The target is a metallo-beta-lactamase domain-containing protein from Pseudomonadota.

Target sequence: MLAYIPDDKIVYTGDILFNGGHPIVWAGPVDNWINACDLMLGWDVDVVVPGHGPITDKSGVRALKHYLEYVKAEARKRYDEGMTLEQAVDDISLKEFNSWTDAERIYVTVNNLYQEFSGDTSPPDSVKLFGLMARYEERQKMLHGGCGPNCGHSHH

Starting minibinder sequence: QSPAEELLLAGYYMIKQFGEDAFSEEDFREAYRKFRRKVRENGLENNEELQYVERVIEELLEALDQ

Predicted starting complex, target first:
């Protein structure tokens, strides 16, 4: 739930904005999240207080909107090409969003998009998704830690 | 991966994520109910590693009932 305080030019975003971390969209159209971003961007606001992470401003809201638009477009493309959920998530580049925490949460967001695209209204299989997210984290550790914590930074 | 390995990964991830705002208590409890169902469906009730994971998750949930 958004809490907008016009006199102080502040908005409290709750779980809509995780500043510095990947959002997790379990259910509902991703466009509702994008619309919430547009609503906040239209308000006279100087300070944005996220549900998690450091206090920010409208630049944090724009970053979330861009992330959601990017992931939706990349998921749609791969869905139309016939990729499975796992193939799609492995193929989507995180770009600048790789600096955000909890990247494995993209599995839930892409799964939700895939369900939306196919018209599947069943509840998500959270246990399967937790397993996929855990495996994603393991793959990310192997890509960065396969040569040790400092290998890619100092060893080269 | 075997069904047991997949369930262990899911269970450890659930333990790691316990208390994070991204997962409501109700969603976590529902996920745990589904987890237990999958253990039974795969005939893994006697798997010692999964039993340990279940005990840890149950202790975490009991702490919420305080």
């Amino acid at each position: 739930m958004l809490a907008y305080i016009p006199d102080d030019k502040i908005v409290y975003t709750g779980d809509i904005l995780f500043n510095g971390g990947h959002p997790i969209v379990w259910a509902g159209p991703v466009d509702n999240w994008i619309n919430a971003c547009d609503l906040m961007l239209g308000w006279d606001v100087d300070v944005v207080v996220p549900g998690h992470g450091p206090i920010t401003d409208k630049s944090g809201v724009r970053a979330l909107k861009h992330y959601l638009e990017y992931v939706k477009a990349e998921a749609r493309k791969r869905y139309d090409e016939g990729m499975t959920l796992e193939q799609a998530v492995d193929d989507i580049s995180l770009k600048e969003f790789n600096s955000w925490t909890d990247a494995e949460r993209i599995y839930v967001t892409v799964n939700n998009l895939y369900q939306e695209f196919s018209g599947d209204t069943s509840p998500p299989d959270s246990v399967k998704l937790f397993g996929l997210m855990a495996r994603y984290e393991e793959r990310q550790k192997m890509l960065h830690g396969g040569c040790g914590p400092n290998c890619g930074h100092s060893h080269h | 991966q075997s069904p047991a390995e997949e369930l262990l990964l899911a269970g450890y991830y659930m333990i790691k994520q316990f208390g994070e705002d991204a997962f409501s208590e109700e969603d976590f409890r529902e996920a745990y109910r589904k987890f237990r169902r999958k253990v039974r469906e795969n005939g893994l009730e006697n798997n010692e590693e999964l039993q340990y994971v279940e005990r840890v998750i149950e202790e975490l949930l009991e702490a919420l009932d305080q």

All structures here are model-generated, and every effect on binding is predicted from those interfaces rather than measured.

## Round 1: N47->E

The binder mutation N47->E is predicted to impair binding, so the starting design remains the parent sequence. N47 lies in a loop with no stable contact to the target, and the model cannot place the variant with confidence. The contacts do not explain why an added negative charge here is unfavorable.

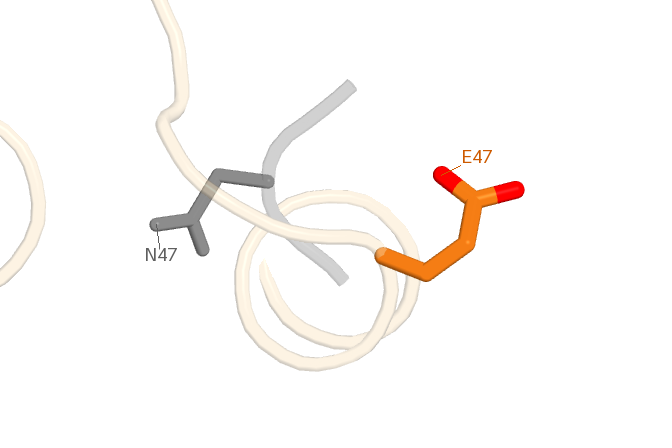
N47->E overlaid on the earlier pose, with the old side chain gray and the new one orange; target residues, blue in these close-ups, are too distant to appear. Each close-up shows one of several predicted models, with close polar atoms joined by dashes; only those that persist from model to model count as bonds in the text.

## Round 2: M14->H

With M14->H in helix 1, the binder is less likely to bind, by the model. M14 rests against target F130, whereas the variant has no reliable pose. A flexible, nonpolar methionine probably fits this aromatic surface better than a rigid, polar imidazole. The parent sequence keeps M14.

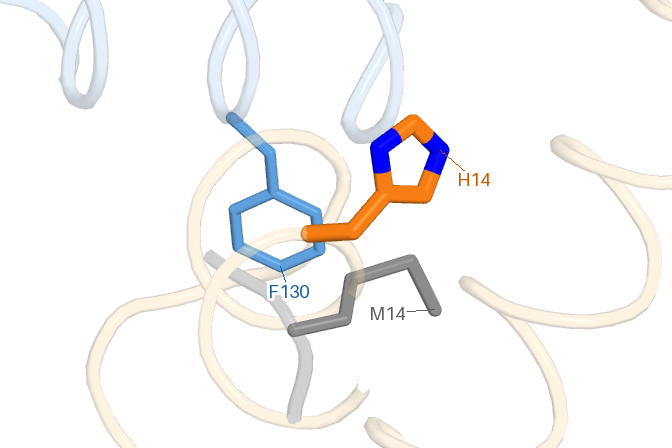
M14->H overlaid on the earlier pose, beside target F130.

## Round 3: A22->V and F35->V

Combining A22->V and F35->V gives a poorer predicted binder, and neither is kept. In the parent sequence, loop residue A22 touches target F18, and F35 in helix 2 lies against target V127. The variant's placement is uncertain. A branched valine may crowd the loop at 22 or fall short of V127 from 35, but the effects cannot be separated.

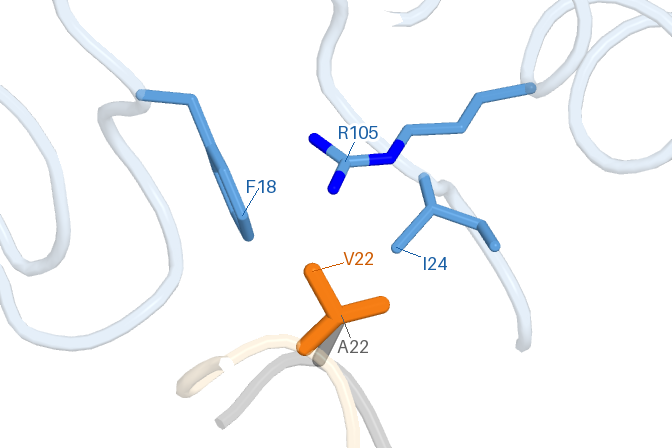
A22->V with target F18, I24 and R105.

## Round 4: K16->I

K16->I, in helix 1, is predicted to diminish binding and is dropped. The parent lysine forms a salt bridge with target E137. No dependable pose emerges for the variant, but isoleucine cannot pair with a carboxylate, and the missing charge is a plausible cause.

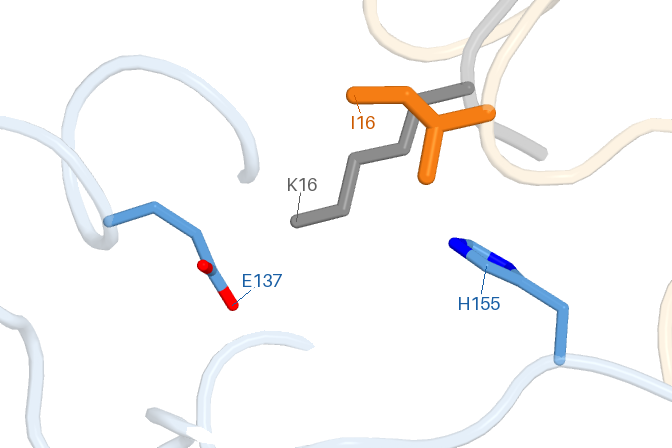
K16->I with target E137 and H155.

## Round 5: D21->E

The loop mutation D21->E makes binding less likely, by the model, so D21 stays. The aspartate sits against target H52 and hydrogen-bonds to it. Glutamate keeps the charge but carries it one methylene farther out, which may spoil that geometry. The modelled complex is too uncertain to confirm this.

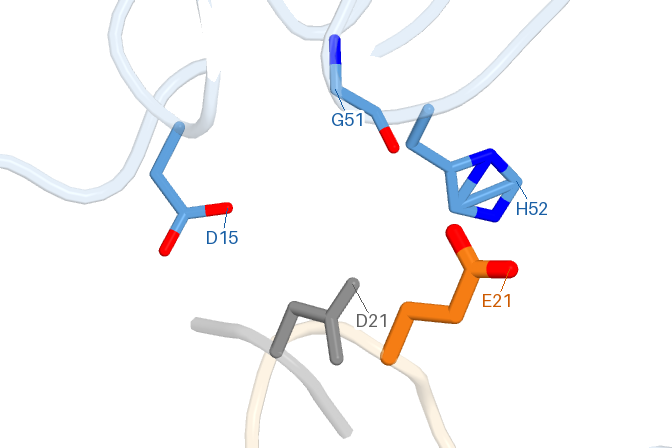
D21->E with target D15, G51 and H52.

## Round 6: K34->Y and K38->N

Together, K34->Y and K38->N in helix 2 are predicted to impair binding. Binder K34 donates a hydrogen bond to the backbone of target P124, while K38 forms a salt bridge with target D125 and leans on V127. The variant is not confidently docked. Removing both positive charges near D125 may be costly, though neither mutation can be blamed individually. Both lysines are retained.

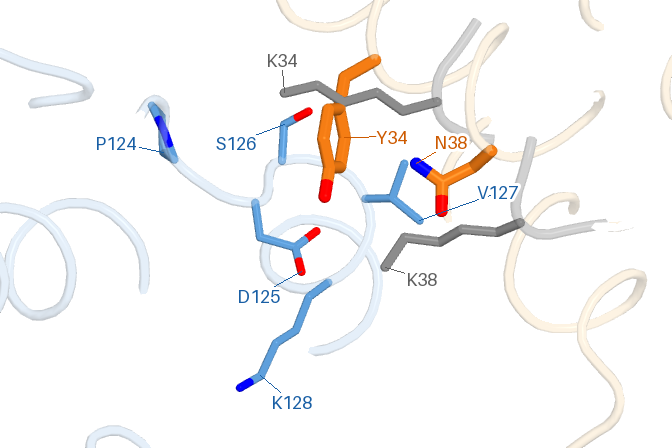
K34->Y and K38->N with target P124, D125, S126, V127 and K128.

## Round 7: L7->I

L7->I yields a poorer predicted binder and is discarded. L7, in helix 1, only grazes target V127, and the variant's binding mode is unresolved. So marginal a contact explains little. Isoleucine's beta branch may instead suit the helix less well.

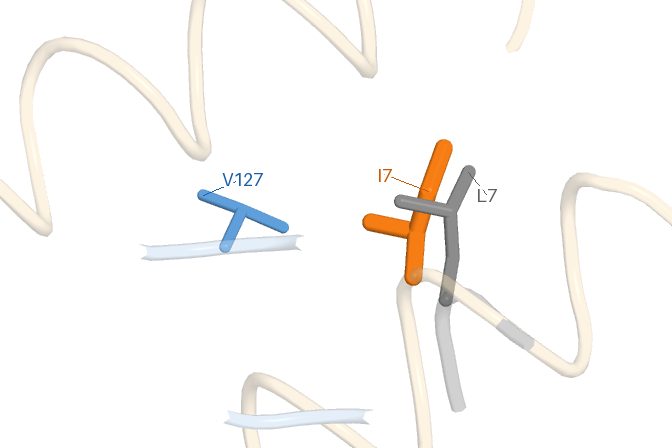
L7->I beside target V127.

## Round 8: D21->L and Y32->L

The pair D21->L and Y32->L is predicted to improve binding, and the variant becomes the parent sequence. Loop residue 21 leaves target H52: the leucine now lies against target F130 and makes a backbone hydrogen bond to W26. Position 32, in helix 2, has no persistent target contact before or after.

A nonpolar side chain joining the cluster around F130 is a reasonable explanation. However, Y32->L could contribute through the binder's own fold, so the credit belongs to the pair.

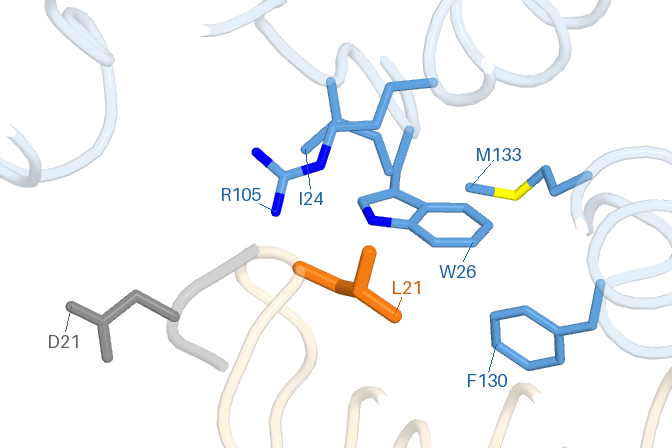
D21->L, with the old binder overlaid on the new pose, near target I24, W26, R105, F130 and M133.

## Round 9: F35->H

With F35->H, the design is a much poorer predicted binder, and F35 is retained. The phenylalanine in helix 2 covers target V127, while the histidine variant finds no convincing pose. Histidine keeps a ring but is smaller and more polar. Together with the valine-containing variant of round 3, this suggests a need for a large hydrophobic side chain.

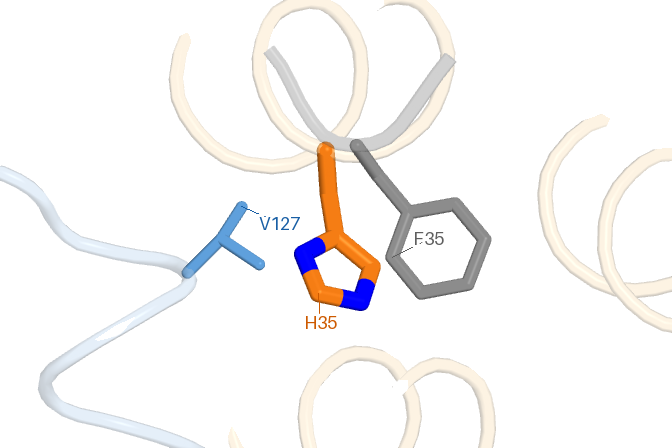
F35->H overlaid on the earlier pose, beside target V127.

## Round 10: A10->G and F23->Y

A10->G with F23->Y is predicted to diminish binding sharply, and both are rejected. A10, in helix 1, nestles against target V127 and F130, and loop residue F23 contacts target W26 and F130. The model cannot settle on a complex for the variant. Glycine removes a packing methyl group and tends to destabilize helices, while tyrosine adds a hydroxyl to an aromatic cluster. Either could contribute.

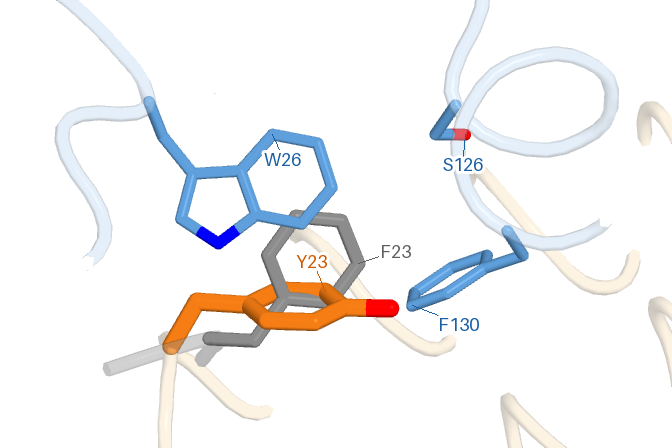
F23->Y with target W26, S126 and F130.

## Round 11: A10->G and A22->K

A binder carrying A10->G and A22->K is far less likely to bind, by the model, and the parent sequence stands. In the parent, A10 meets target V127 and F130, and A22 now touches target D15. Lysine might in principle pair with D15, but no trustworthy pose is obtained, and target R105 is also nearby. Sharing A10->G with round 10 makes the glycine a suspect, although it is never tested alone.

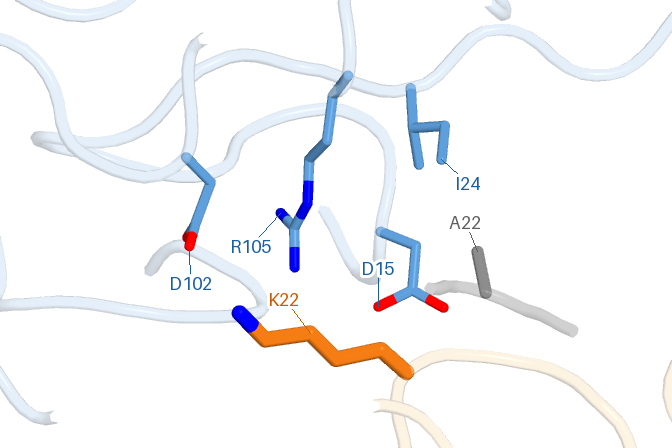
A22->K overlaid on the earlier pose, with target D15, I24, D102 and R105.

## Round 12: Y13->W and Q17->P

Introducing Y13->W and Q17->P into helix 1 is predicted to impair binding severely, so neither is carried forward. Binder Y13 hydrogen-bonds to target E104 and fits among E104, F130, M133, A134 and E137, whereas Q17 only brushes target E104 and R105. The variant cannot be positioned reliably. Tryptophan is bulkier and lacks the tyrosine hydroxyl, and proline can break a helix, so both are plausible causes.

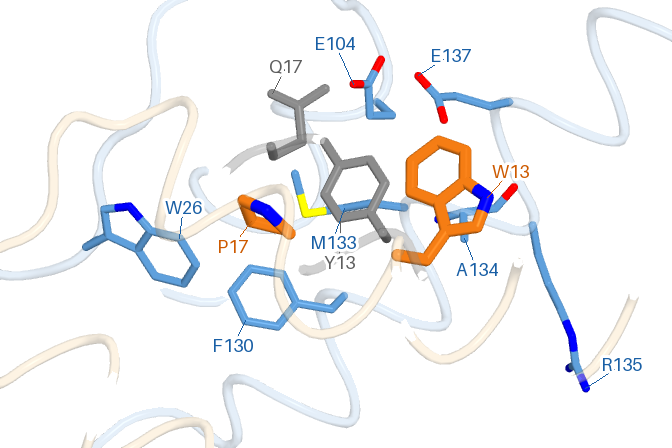
Y13->W and Q17->P overlaid on the earlier pose, with target residues including E104, F130, M133, A134 and E137.

## Round 13: Q17->H and A22->G

Q17->H and A22->G together are predicted to boost binding, and both enter the parent sequence. Where the glutamine only skimmed target E104 and R105, H17 hydrogen-bonds to target E137. In the loop, G22 keeps just a faint contact with target D15. Elsewhere, binder L9 gains packing against target R135, and Y13 loses its packing against E137.

Histidine can donate a hydrogen bond to a carboxylate without disrupting the helix as proline would, and glycine may let the loop relax. Their separate contributions are unknown.

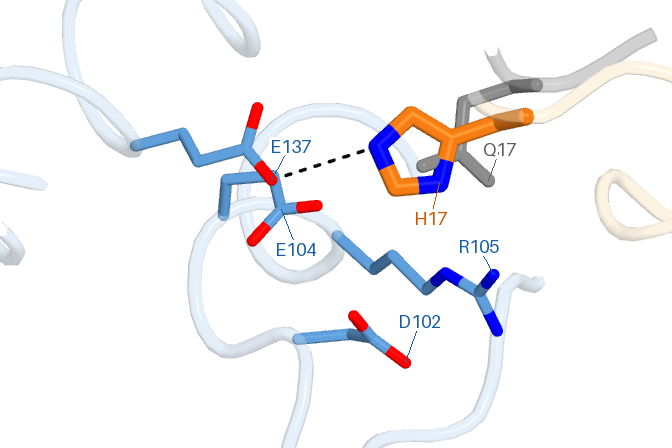
Q17->H with target D102, E104, R105 and E137.

## Round 14: E20->R

The charge reversal E20->R produces a better predicted binder, which becomes the parent sequence. This loop residue keeps its backbone hydrogen bond to target R105, and the arginine adds a salt bridge with target D102. It also brings a positive charge close to R105, but pairing with D102 appears to outweigh that repulsion.

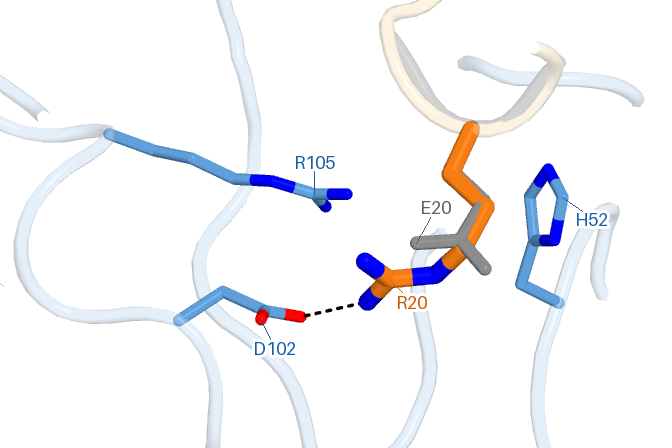
E20->R with target H52, D102 and R105.

## Round 15: F23->Y

On its own, F23->Y is predicted to diminish binding and is not adopted. F23 contacts target W26, S126 and F130, while the tyrosine keeps only W26 and F130. Its hydroxyl gains no hydrogen bond to the target, so the cost may come from placing an unpaired polar group in a largely nonpolar site. The same mutation may account for part of the larger loss in round 10.

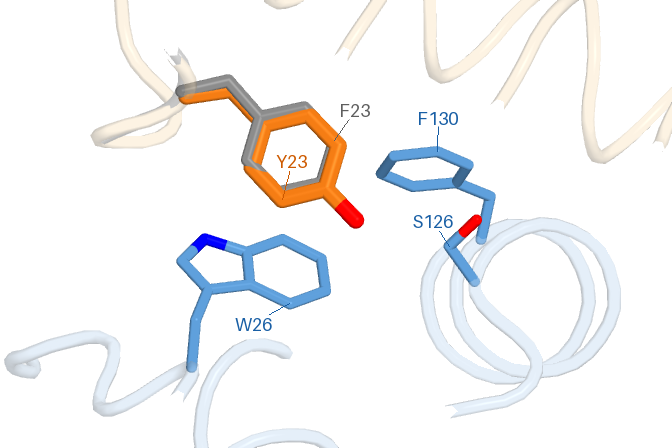
F23->Y beside target W26, S126 and F130.

## Round 16: L21->F and F35->W

L21->F with F35->W leaves predicted binding about the same, and the parent sequence is unchanged. Residue 21 gives up target W26 and F130, settling against D15, F18, G51 and H52 with a backbone hydrogen bond to R105. Binder R20 loses its own backbone bond to R105, while binder F23 gains contact with target I24, and A31 with target F130. W35 covers target V127 as F35 does.

The gains and losses in this rearrangement may cancel. The result is also consistent with position 35 accepting a large hydrophobic ring.

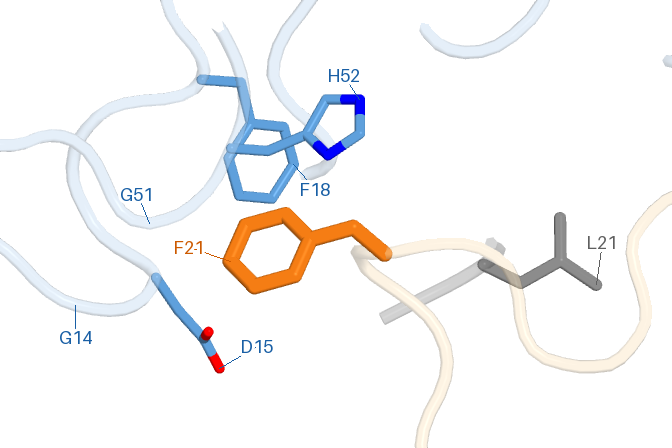
L21->F, with the old binder overlaid on the new pose, near target G14, D15, F18, G51 and H52.

## Round 17: K34->E

Predicted binding is essentially unchanged by K34->E, and the parent sequence keeps its lysine. K34 hydrogen-bonds to the backbone of target P124 and lies along D125 and V127, whereas glutamate retains only the V127 contact. The hydrogen bond and positive charge at 34 therefore seem dispensable. The loss in round 6 may owe more to K38->N or to the bulky tyrosine.

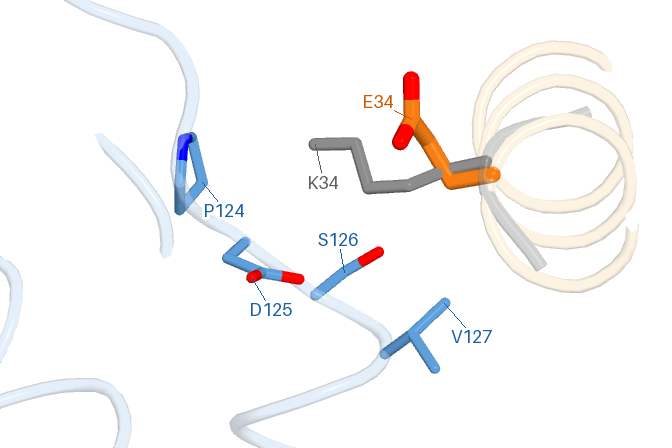
K34->E with target P124, D125, S126 and V127.

## Round 18: F23->M

F23->M makes the design more likely to bind, by the model, and is carried forward. Methionine keeps the contacts with target W26 and F130 and gives up S126. Tyrosine does the same with the opposite outcome, so the contacts alone do not explain the gain. A flexible, nonpolar thioether may adapt to the two aromatic rings better than either rigid side chain.

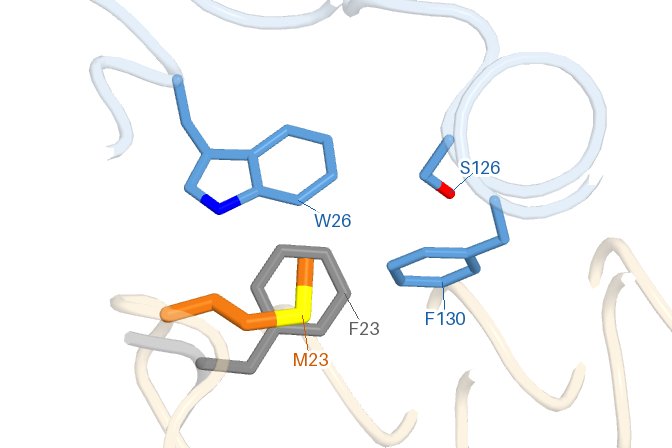
F23->M with target W26, S126 and F130.

## Round 19: L9->F and Y13->R

The helix 1 mutations L9->F and Y13->R give a far poorer predicted binder, and the parent sequence is retained. L9 lies against target A134 and R135. Y13 hydrogen-bonds to target E104 and contacts F130, M133, A134 and, once again, E137. The variant has no well-defined pose. Arginine could complement the glutamates but would probably fill the nonpolar part of this site poorly, and phenylalanine may crowd A134. The two effects are not separated.

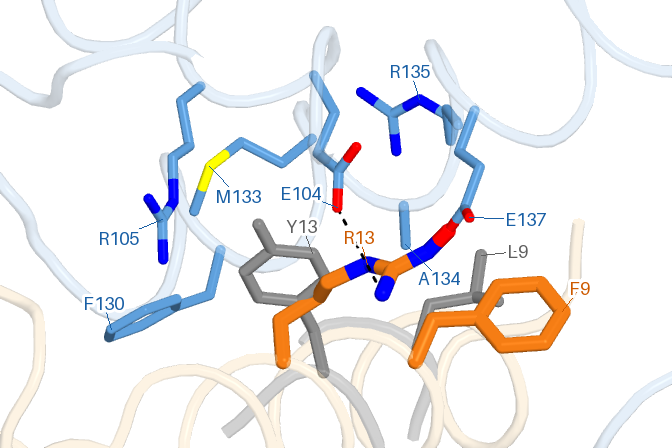
L9->F and Y13->R with target E104, R105, F130, M133, A134, R135 and E137.

## Final design

The best design comes from round 18 and carries Q17->H, E20->R, D21->L, A22->G, F23->M and Y32->L. It is a far better predicted binder than the starting design, and its interface is modelled with confidence.

Final sequence: QSPAEELLLAGYYMIKHFGRLGMSEEDFREALRKFRRKVRENGLENNEELQYVERVIEELLEALDQ

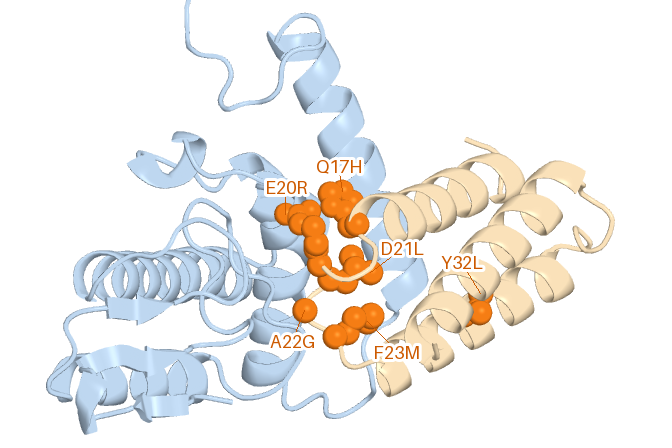
The final complex, with the target pale blue, the binder pale orange and the side chains that differ from the start as orange spheres.

## What the predictions favor

The predictions favor a nonpolar core around target F130, formed by binder A10, Y13, M14, L21 and M23, with the last two also meeting target W26. Methionine is the preferred residue among those tried at 14 and 23. Tyrosine at 13 combines ring packing with a hydrogen bond to target E104. Beside this core, binder L9 covers target A134 and R135, and target V127 is best served by a large hydrophobic ring at binder position 35.

Around the edge, the model favors complementary polar groups: binder R20 for target D102, K16 and H17 for E137, K38 for D125, and E6 for R135. Position 34 tolerates either charge. Small residues appear to suit loop position 22, although it is only ever changed alongside another position.

The predictions argue against histidine at 14 or 35, tyrosine at 23, isoleucine at 16 and glutamate at 21. Glycine at 10, proline at 17 and replacements for Y13 also warrant caution, though each appears only in a double mutant. Even positions with little or no target contact are not free to vary, since L7->I and N47->E are both predicted to impair binding.